# Editing a minibinder against a Perkinsela leucine-rich repeat protein

An arginine stood on a strand near one end of the site on this target, a leucine-rich repeat protein from Perkinsela sp. CCAP 1560/4. It met both a glutamine and a glutamate of the starting design, a helical minibinder of 89 residues. All structures and outcomes described here are computed predictions, and none was checked by experiment.

Target sequence: MFFMSFLLVDPIAIGRADKHSMPHQTLMEMLVADLQDKKCFRDKNGDFHDINSWEGISLTQDGEVDSIDLDCYVDFRFFDDSDDEDNDDEDPDAEGVVRPGGSIDLQWIPSSVTDFSAPDLKLAGSIDTRTLPRELNDLNLENNRFSGTFNAAGLPQSVHILNVSHNQLCGSLDLTSLPQKLRVFDVSHNDFSGSINLSSLPTKLNALLLQDNRLSGSIDLRFLPRKLLNCRLEQNKFEQEVVVFASDRSRMSRVFLDNGKFQSFVDADGGKVPMNVSANGKVVSLRIC

Starting binder: MKSKRKKKTAKKYITKLAMDQIKFEKAELKKNVNDKKEYEEQLNAKIKYFVEEAFDSFLDYLSDDVEEEEKEELHEEVLKVVKAKVKKL

That arginine was the target's R254. The binder's first helix ran from the target's acidic D69, D71 and E142, past I161 and V184, to N230, R254 and F256. Its second helix lay against the target's R183, L229 and R287. A script chose the edits, and each mutant was built on and compared with the template, the best design up to that point.

## Q21->E and E53->A

Together, Q21->E in the first helix and E53->A in the second were predicted to destabilize the complex. The binder's Q21 had hydrogen-bonded to the target's N230, R254 and L229 backbone. Glutamate exchanged those bonds for salt bridges to R254 and R287, but it cannot normally donate a hydrogen to a backbone carbonyl. Alanine at 53 lost the salt bridge to R287 and only grazed L229. Either loss could have mattered, and the template was kept.

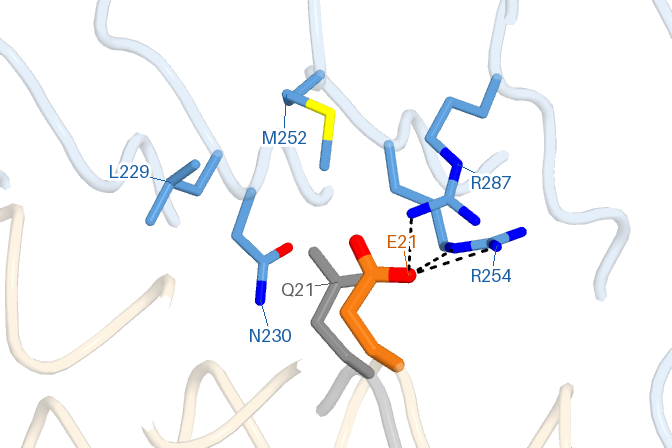
Q21->E near the target's L229, N230, R254 and R287, with the old side chain gray, the new one orange and target residues blue. Dashes in these pictures mark polar contacts in a single prediction; the text counts only contacts that most of the models share.

## A54->V and E77->L

A54->V with E77->L left the predicted stability about where it was. Valine, in the second helix, rested against the target's L229, which alanine had hardly reached, while the binder's neighbouring E53 lost its contacts with L229 and R287. Position 77, in the third helix, had no lasting target contact in either form. Gains and losses may have cancelled, and neither edit was retained.

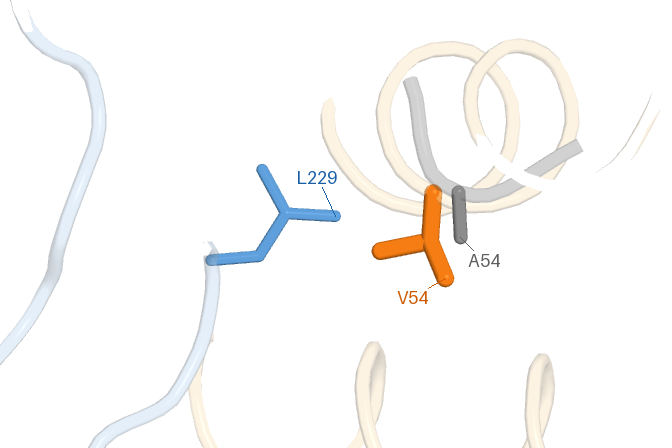
A54->V beside the target's L229.

## D20->Y and E53->N

A large destabilization was predicted for D20->Y with E53->N. In the first helix, D20 had formed a hydrogen bond to the target's N230 and a salt bridge to R232. Tyrosine lay against those residues and L209 but made neither bond. Asparagine at 53 only brushed the target's L229 and M252. The binder shifted, and its Q21 also let go of N230. A small acid probably suited position 20 better than a bulky ring, though the paired edit clouded that reading. The template stood.

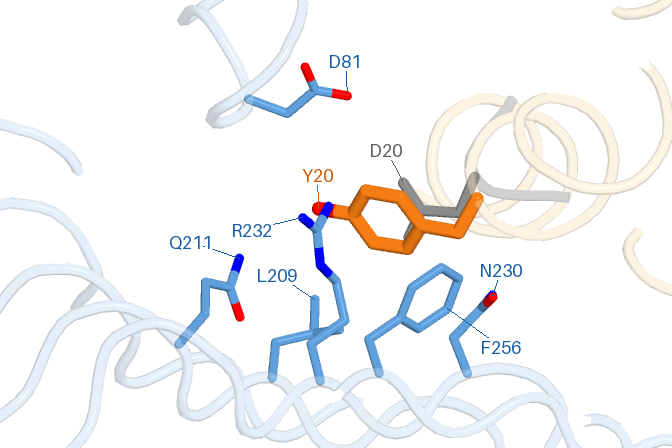
D20->Y among the target's L209, N230, R232 and F256.

## K7->M

K7->M was predicted to make no real difference to the complex. Neither side chain at this first-helix position engaged the target steadily. The binder's R5 lost its salt bridge to the target's D115, apparently at little cost. The edit was not carried forward.

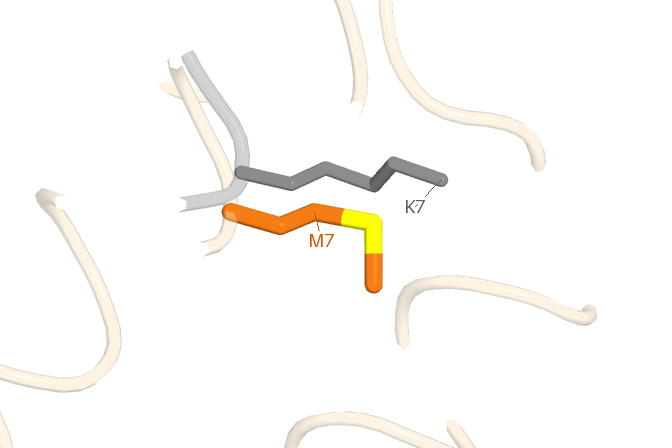
K7->M, with no target residue close enough to be drawn.

## F58->L

On its own, F58->L was predicted to destabilize the complex. The phenylalanine, in the second helix, had only skimmed the target's I161, V184 and N206. Leucine leaned on the target's R183 instead, and the binder's Y61 lost its contact with that arginine. The larger ring may have filled space that kept nearby side chains in position. F58 stayed.

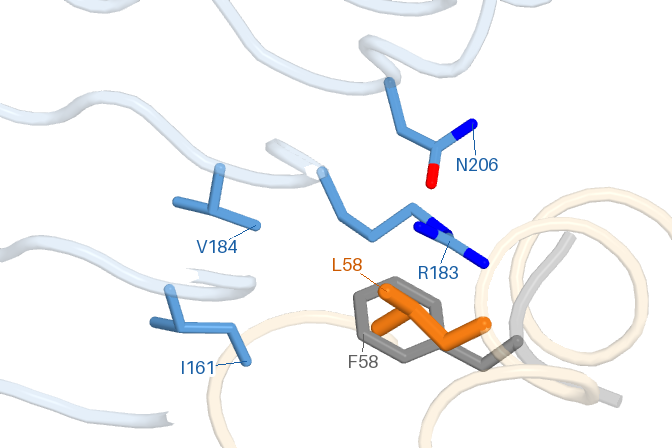
F58->L near the target's I161, R183, V184 and N206.

## F58->Q and D60->N

The second-helix pair F58->Q and D60->N was predicted to destabilize the complex strongly. Glutamine kept the same faint contacts as phenylalanine. Asparagine at 60 stayed near the target's K227 but no longer reached R183. These small contact changes did not explain so large an effect. Placing an amide beside hydrophobic residues and removing an acid beside basic ones were both plausible costs. The template was unchanged.

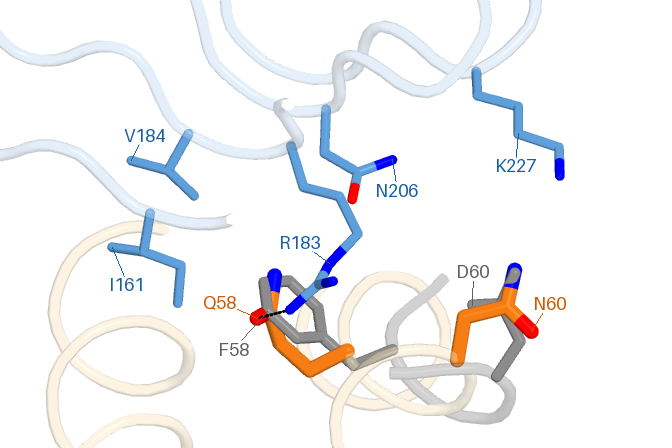
F58->Q and D60->N near the target's I161, R183, V184, N206 and K227.

## F50->Y and A54->V

Combining F50->Y and A54->V, both in the second helix, was predicted to stabilize the complex. F50 had barely reached the target's R287, whereas tyrosine, with its added hydroxyl, hydrogen-bonded to R254 and R287. Valine again settled against the target's L229. A54->V had brought no gain alongside E77->L, which pointed toward the tyrosine, although F50->Y was never tried alone. This mutant became the template.

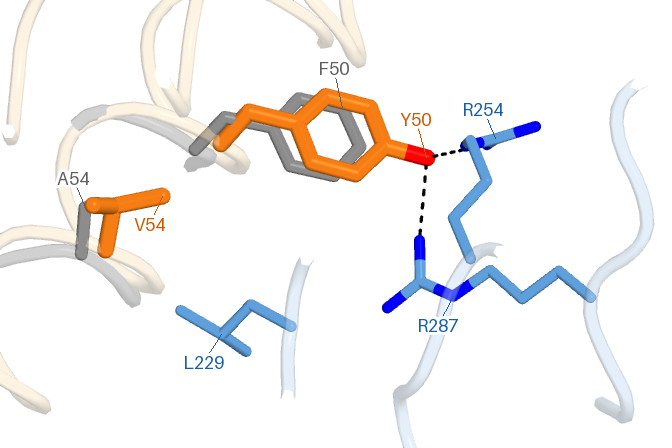
F50->Y and A54->V with the target's L229, R254 and R287.

## Y13->R and F24->M

With Y13->R and F24->M in the first helix, the predicted destabilization was severe. Y13 had covered the target's I161 and V184 and hydrogen-bonded to N163. F24 had spread over the target's F256, S285 and neighbouring residues. The mutant could not be placed reliably on the target, so its new contacts were unknown. Putting a charge on the hydrophobic patch under position 13 was a possible cause, but the edits could not be separated. Both were dropped.

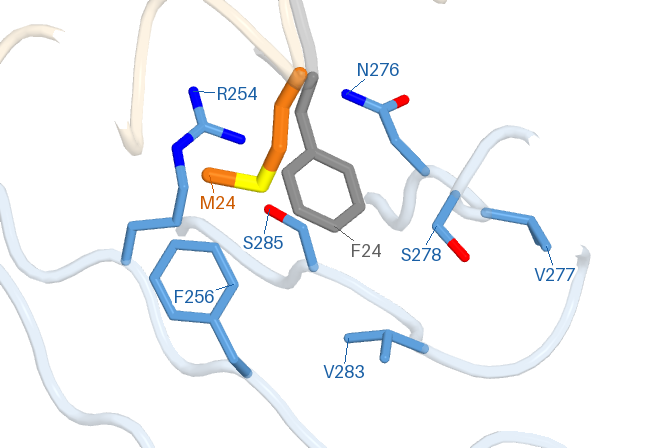
F24->M, laid onto the earlier design's pose, near the target's R254, F256, N276 and S285.

## Q21->M and E28->L

The complex was predicted to be destabilized by Q21->M with E28->L. Methionine touched the target's L229 but made none of glutamine's hydrogen bonds. Leucine, further along the first helix, made firmer contact with the target's N276 than glutamate had. Elsewhere, the binder's F58 and Y61 lost nonpolar contact with the target's V184 and D138, respectively. The added hydrophobic surface seemed a poor exchange for the polar network at 21, and the template was retained.

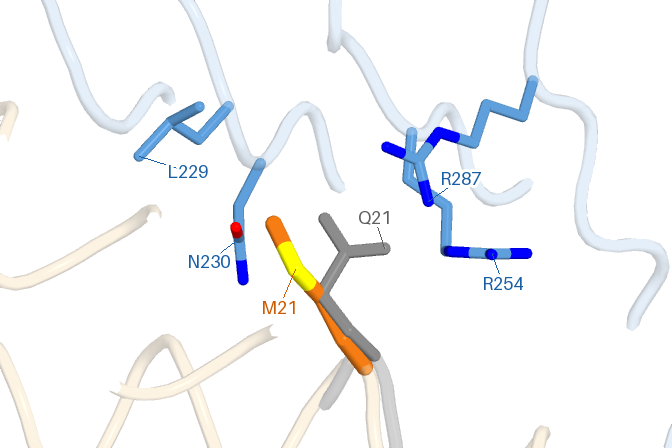
Q21->M near the target's L229, N230, R254 and R287.

## E53->L

The single edit E53->L was predicted to stabilize the complex. Glutamate had lain against the target's L229 and formed a salt bridge with R287. Leucine gave up the bridge but reached both L229 and M252. Covering these hydrophobic loop residues was apparently worth more than the ion pair, perhaps because the binder's Y50 already offered R287 a partner. The earlier alanine and asparagine had offered little of this cover. L53 entered the template.

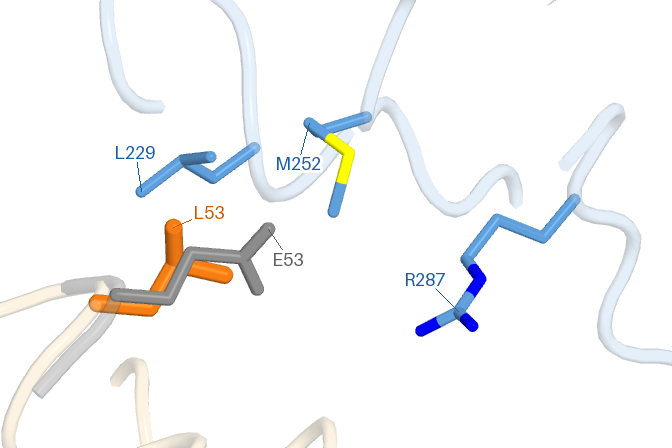
E53->L beside the target's L229, M252 and R287.

## F24->Y and E25->T

F24->Y and E25->T, adjacent in the first helix, were predicted to destabilize the complex. Tyrosine kept contact with the target's F256, S278 and S285 but lost V277 and V283. Threonine, short and uncharged, could not replace the salt bridge from E25 to the target's R254. The binder's K16 and L17 also came away from the target's L209. The missing bridge was a reasonable suspect, though not an isolated one. Neither edit was kept.

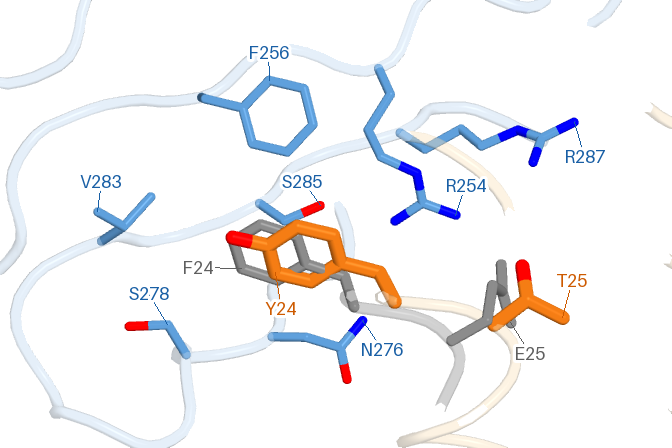
F24->Y and E25->T near the target's R254, F256, S278 and S285.

## K8->E and E25->F

For K8->E with E25->F, the prediction was a much less stable complex. The binder's K8 had formed salt bridges with the target's D69 and D71, and E25 with R254. Neither replacement held a steady contact, and glutamate at 8 would be expected to repel the aspartates. The first helix thus lost charge pairing toward both ends, which probably accounted for the result. The template remained.

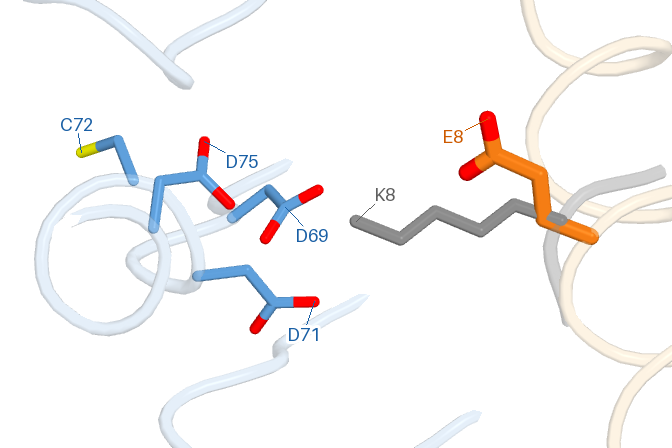
K8->E near the target's D69 and D71.

## Q21->N and L53->F

Q21->N with L53->F was predicted to destabilize the complex sharply. The shorter asparagine kept hydrogen bonds to the target's N230 and R254 but lost the one to the L229 backbone. Phenylalanine contacted the target's L229 and M252, as leucine had. The binder's K16 lost its salt bridge to the target's D186 and sat close to the like-charged R232. A shorter reach at 21 or extra bulk at 53 may have disturbed the fit. Both edits were discarded.

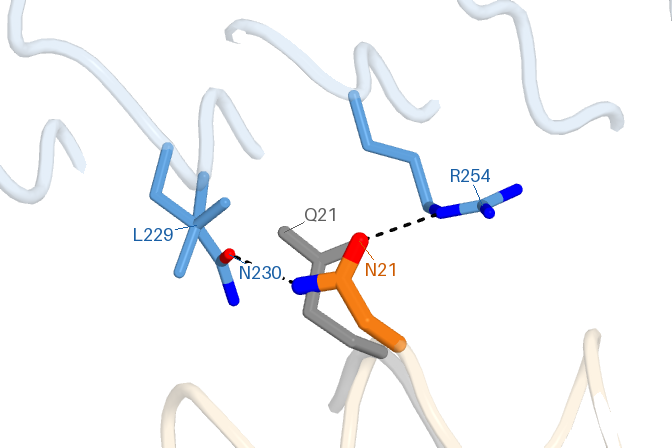
Q21->N with the target's L229, N230 and R254.

## Q21->H and F24->V

Q21->H and F24->V were together predicted to stabilize the complex. Histidine, which can both donate and accept hydrogen bonds, preserved glutamine's bonds to the target's N230, R254 and L229 backbone, and its ring also lay against N230. Valine covered a smaller area than phenylalanine, touching the target's R254, F256 and N276, and the binder's D20 gained contact with F256. The smaller residue may have let the helix sit more snugly, but neither edit could be credited alone. Both joined the template.

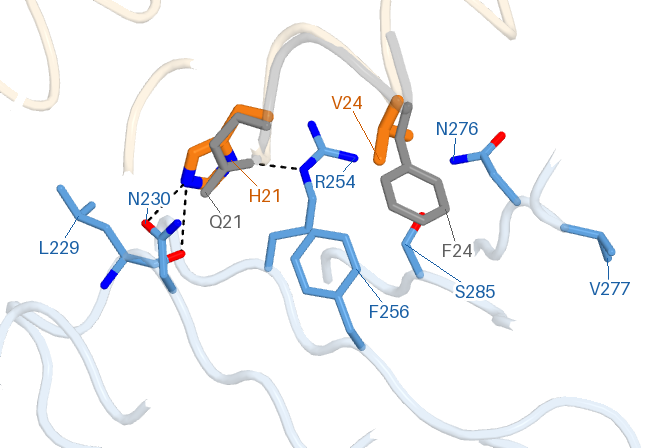
F24->V and Q21->H among the target's L229, N230, R254, F256 and N276.

## L17->E and L53->Y

A less stable complex was predicted for L17->E with L53->Y. In the first helix, L17 had nestled against the target's A207, L209 and N230. Glutamate kept the backbone hydrogen bond to N230 and touched A207 and N206, but left L209. Tyrosine at 53 still met the target's L229 and M252. The binder's D20 and Y50 lost their hydrogen bonds to the target's N230 and R254, respectively. A charge on a largely nonpolar surface, or crowding at 53, could have been responsible. The template was kept.

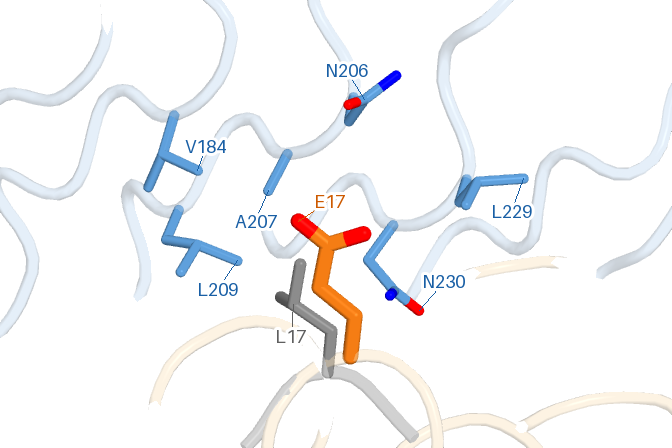
L17->E near the target's N206, A207, L209 and N230.

## What the target wants from a binder

The best design carried Q21->H, F24->V, F50->Y, E53->L and A54->V. It was predicted to form a far more stable complex than the start, with a confidently modelled interface.

Final binder: MKSKRKKKTAKKYITKLAMDHIKVEKAELKKNVNDKKEYEEQLNAKIKYYVELVFDSFLDYLSDDVEEEEKEELHEEVLKVVKAKVKKL

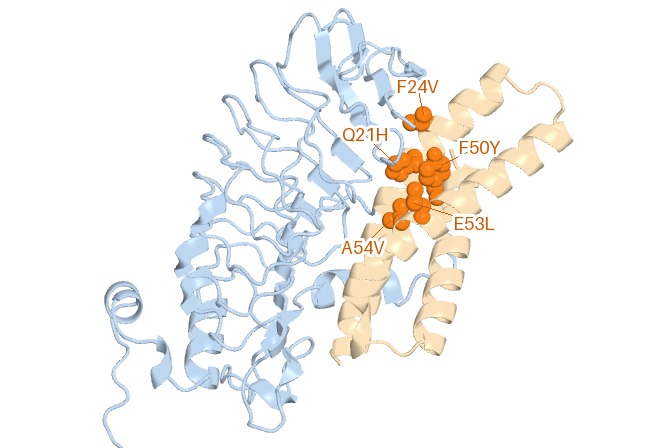
The whole final complex, with the target pale blue, the binder pale orange and the side chains that differ from the start as orange spheres.

The predictions favored a first helix that matched the target's changing chemistry. Binder lysines at 8, 12 and 16 faced the target's D69 and D71, E142, and D186, while acids at 20 and 25 faced R232 and R254. Y13 and L17 covered the nonpolar stretch from the target's I161 to L209. Position 21 did best with a side chain that bonded to N230, R254 and the L229 backbone at once, as glutamine and histidine did. Alongside histidine, a compact valine sufficed at 24.

On the second helix, the predictions favored tyrosine at 50 for the target's R254 and R287, and leucine at 53 with valine at 54 over the L229 and M252 patch. F58 was better kept than replaced, and Y61 held contacts with the target's D138 and R183 throughout the starting and final designs.

The predictions argued against charges at 13 or 17, an acid at 8, removal of the acids at 20 or 25, loss of the backbone bond from 21, and aromatic rings at 53. Most of these cautions came from paired edits, so they were less certain than the single-edit results for E53->L and F58->L.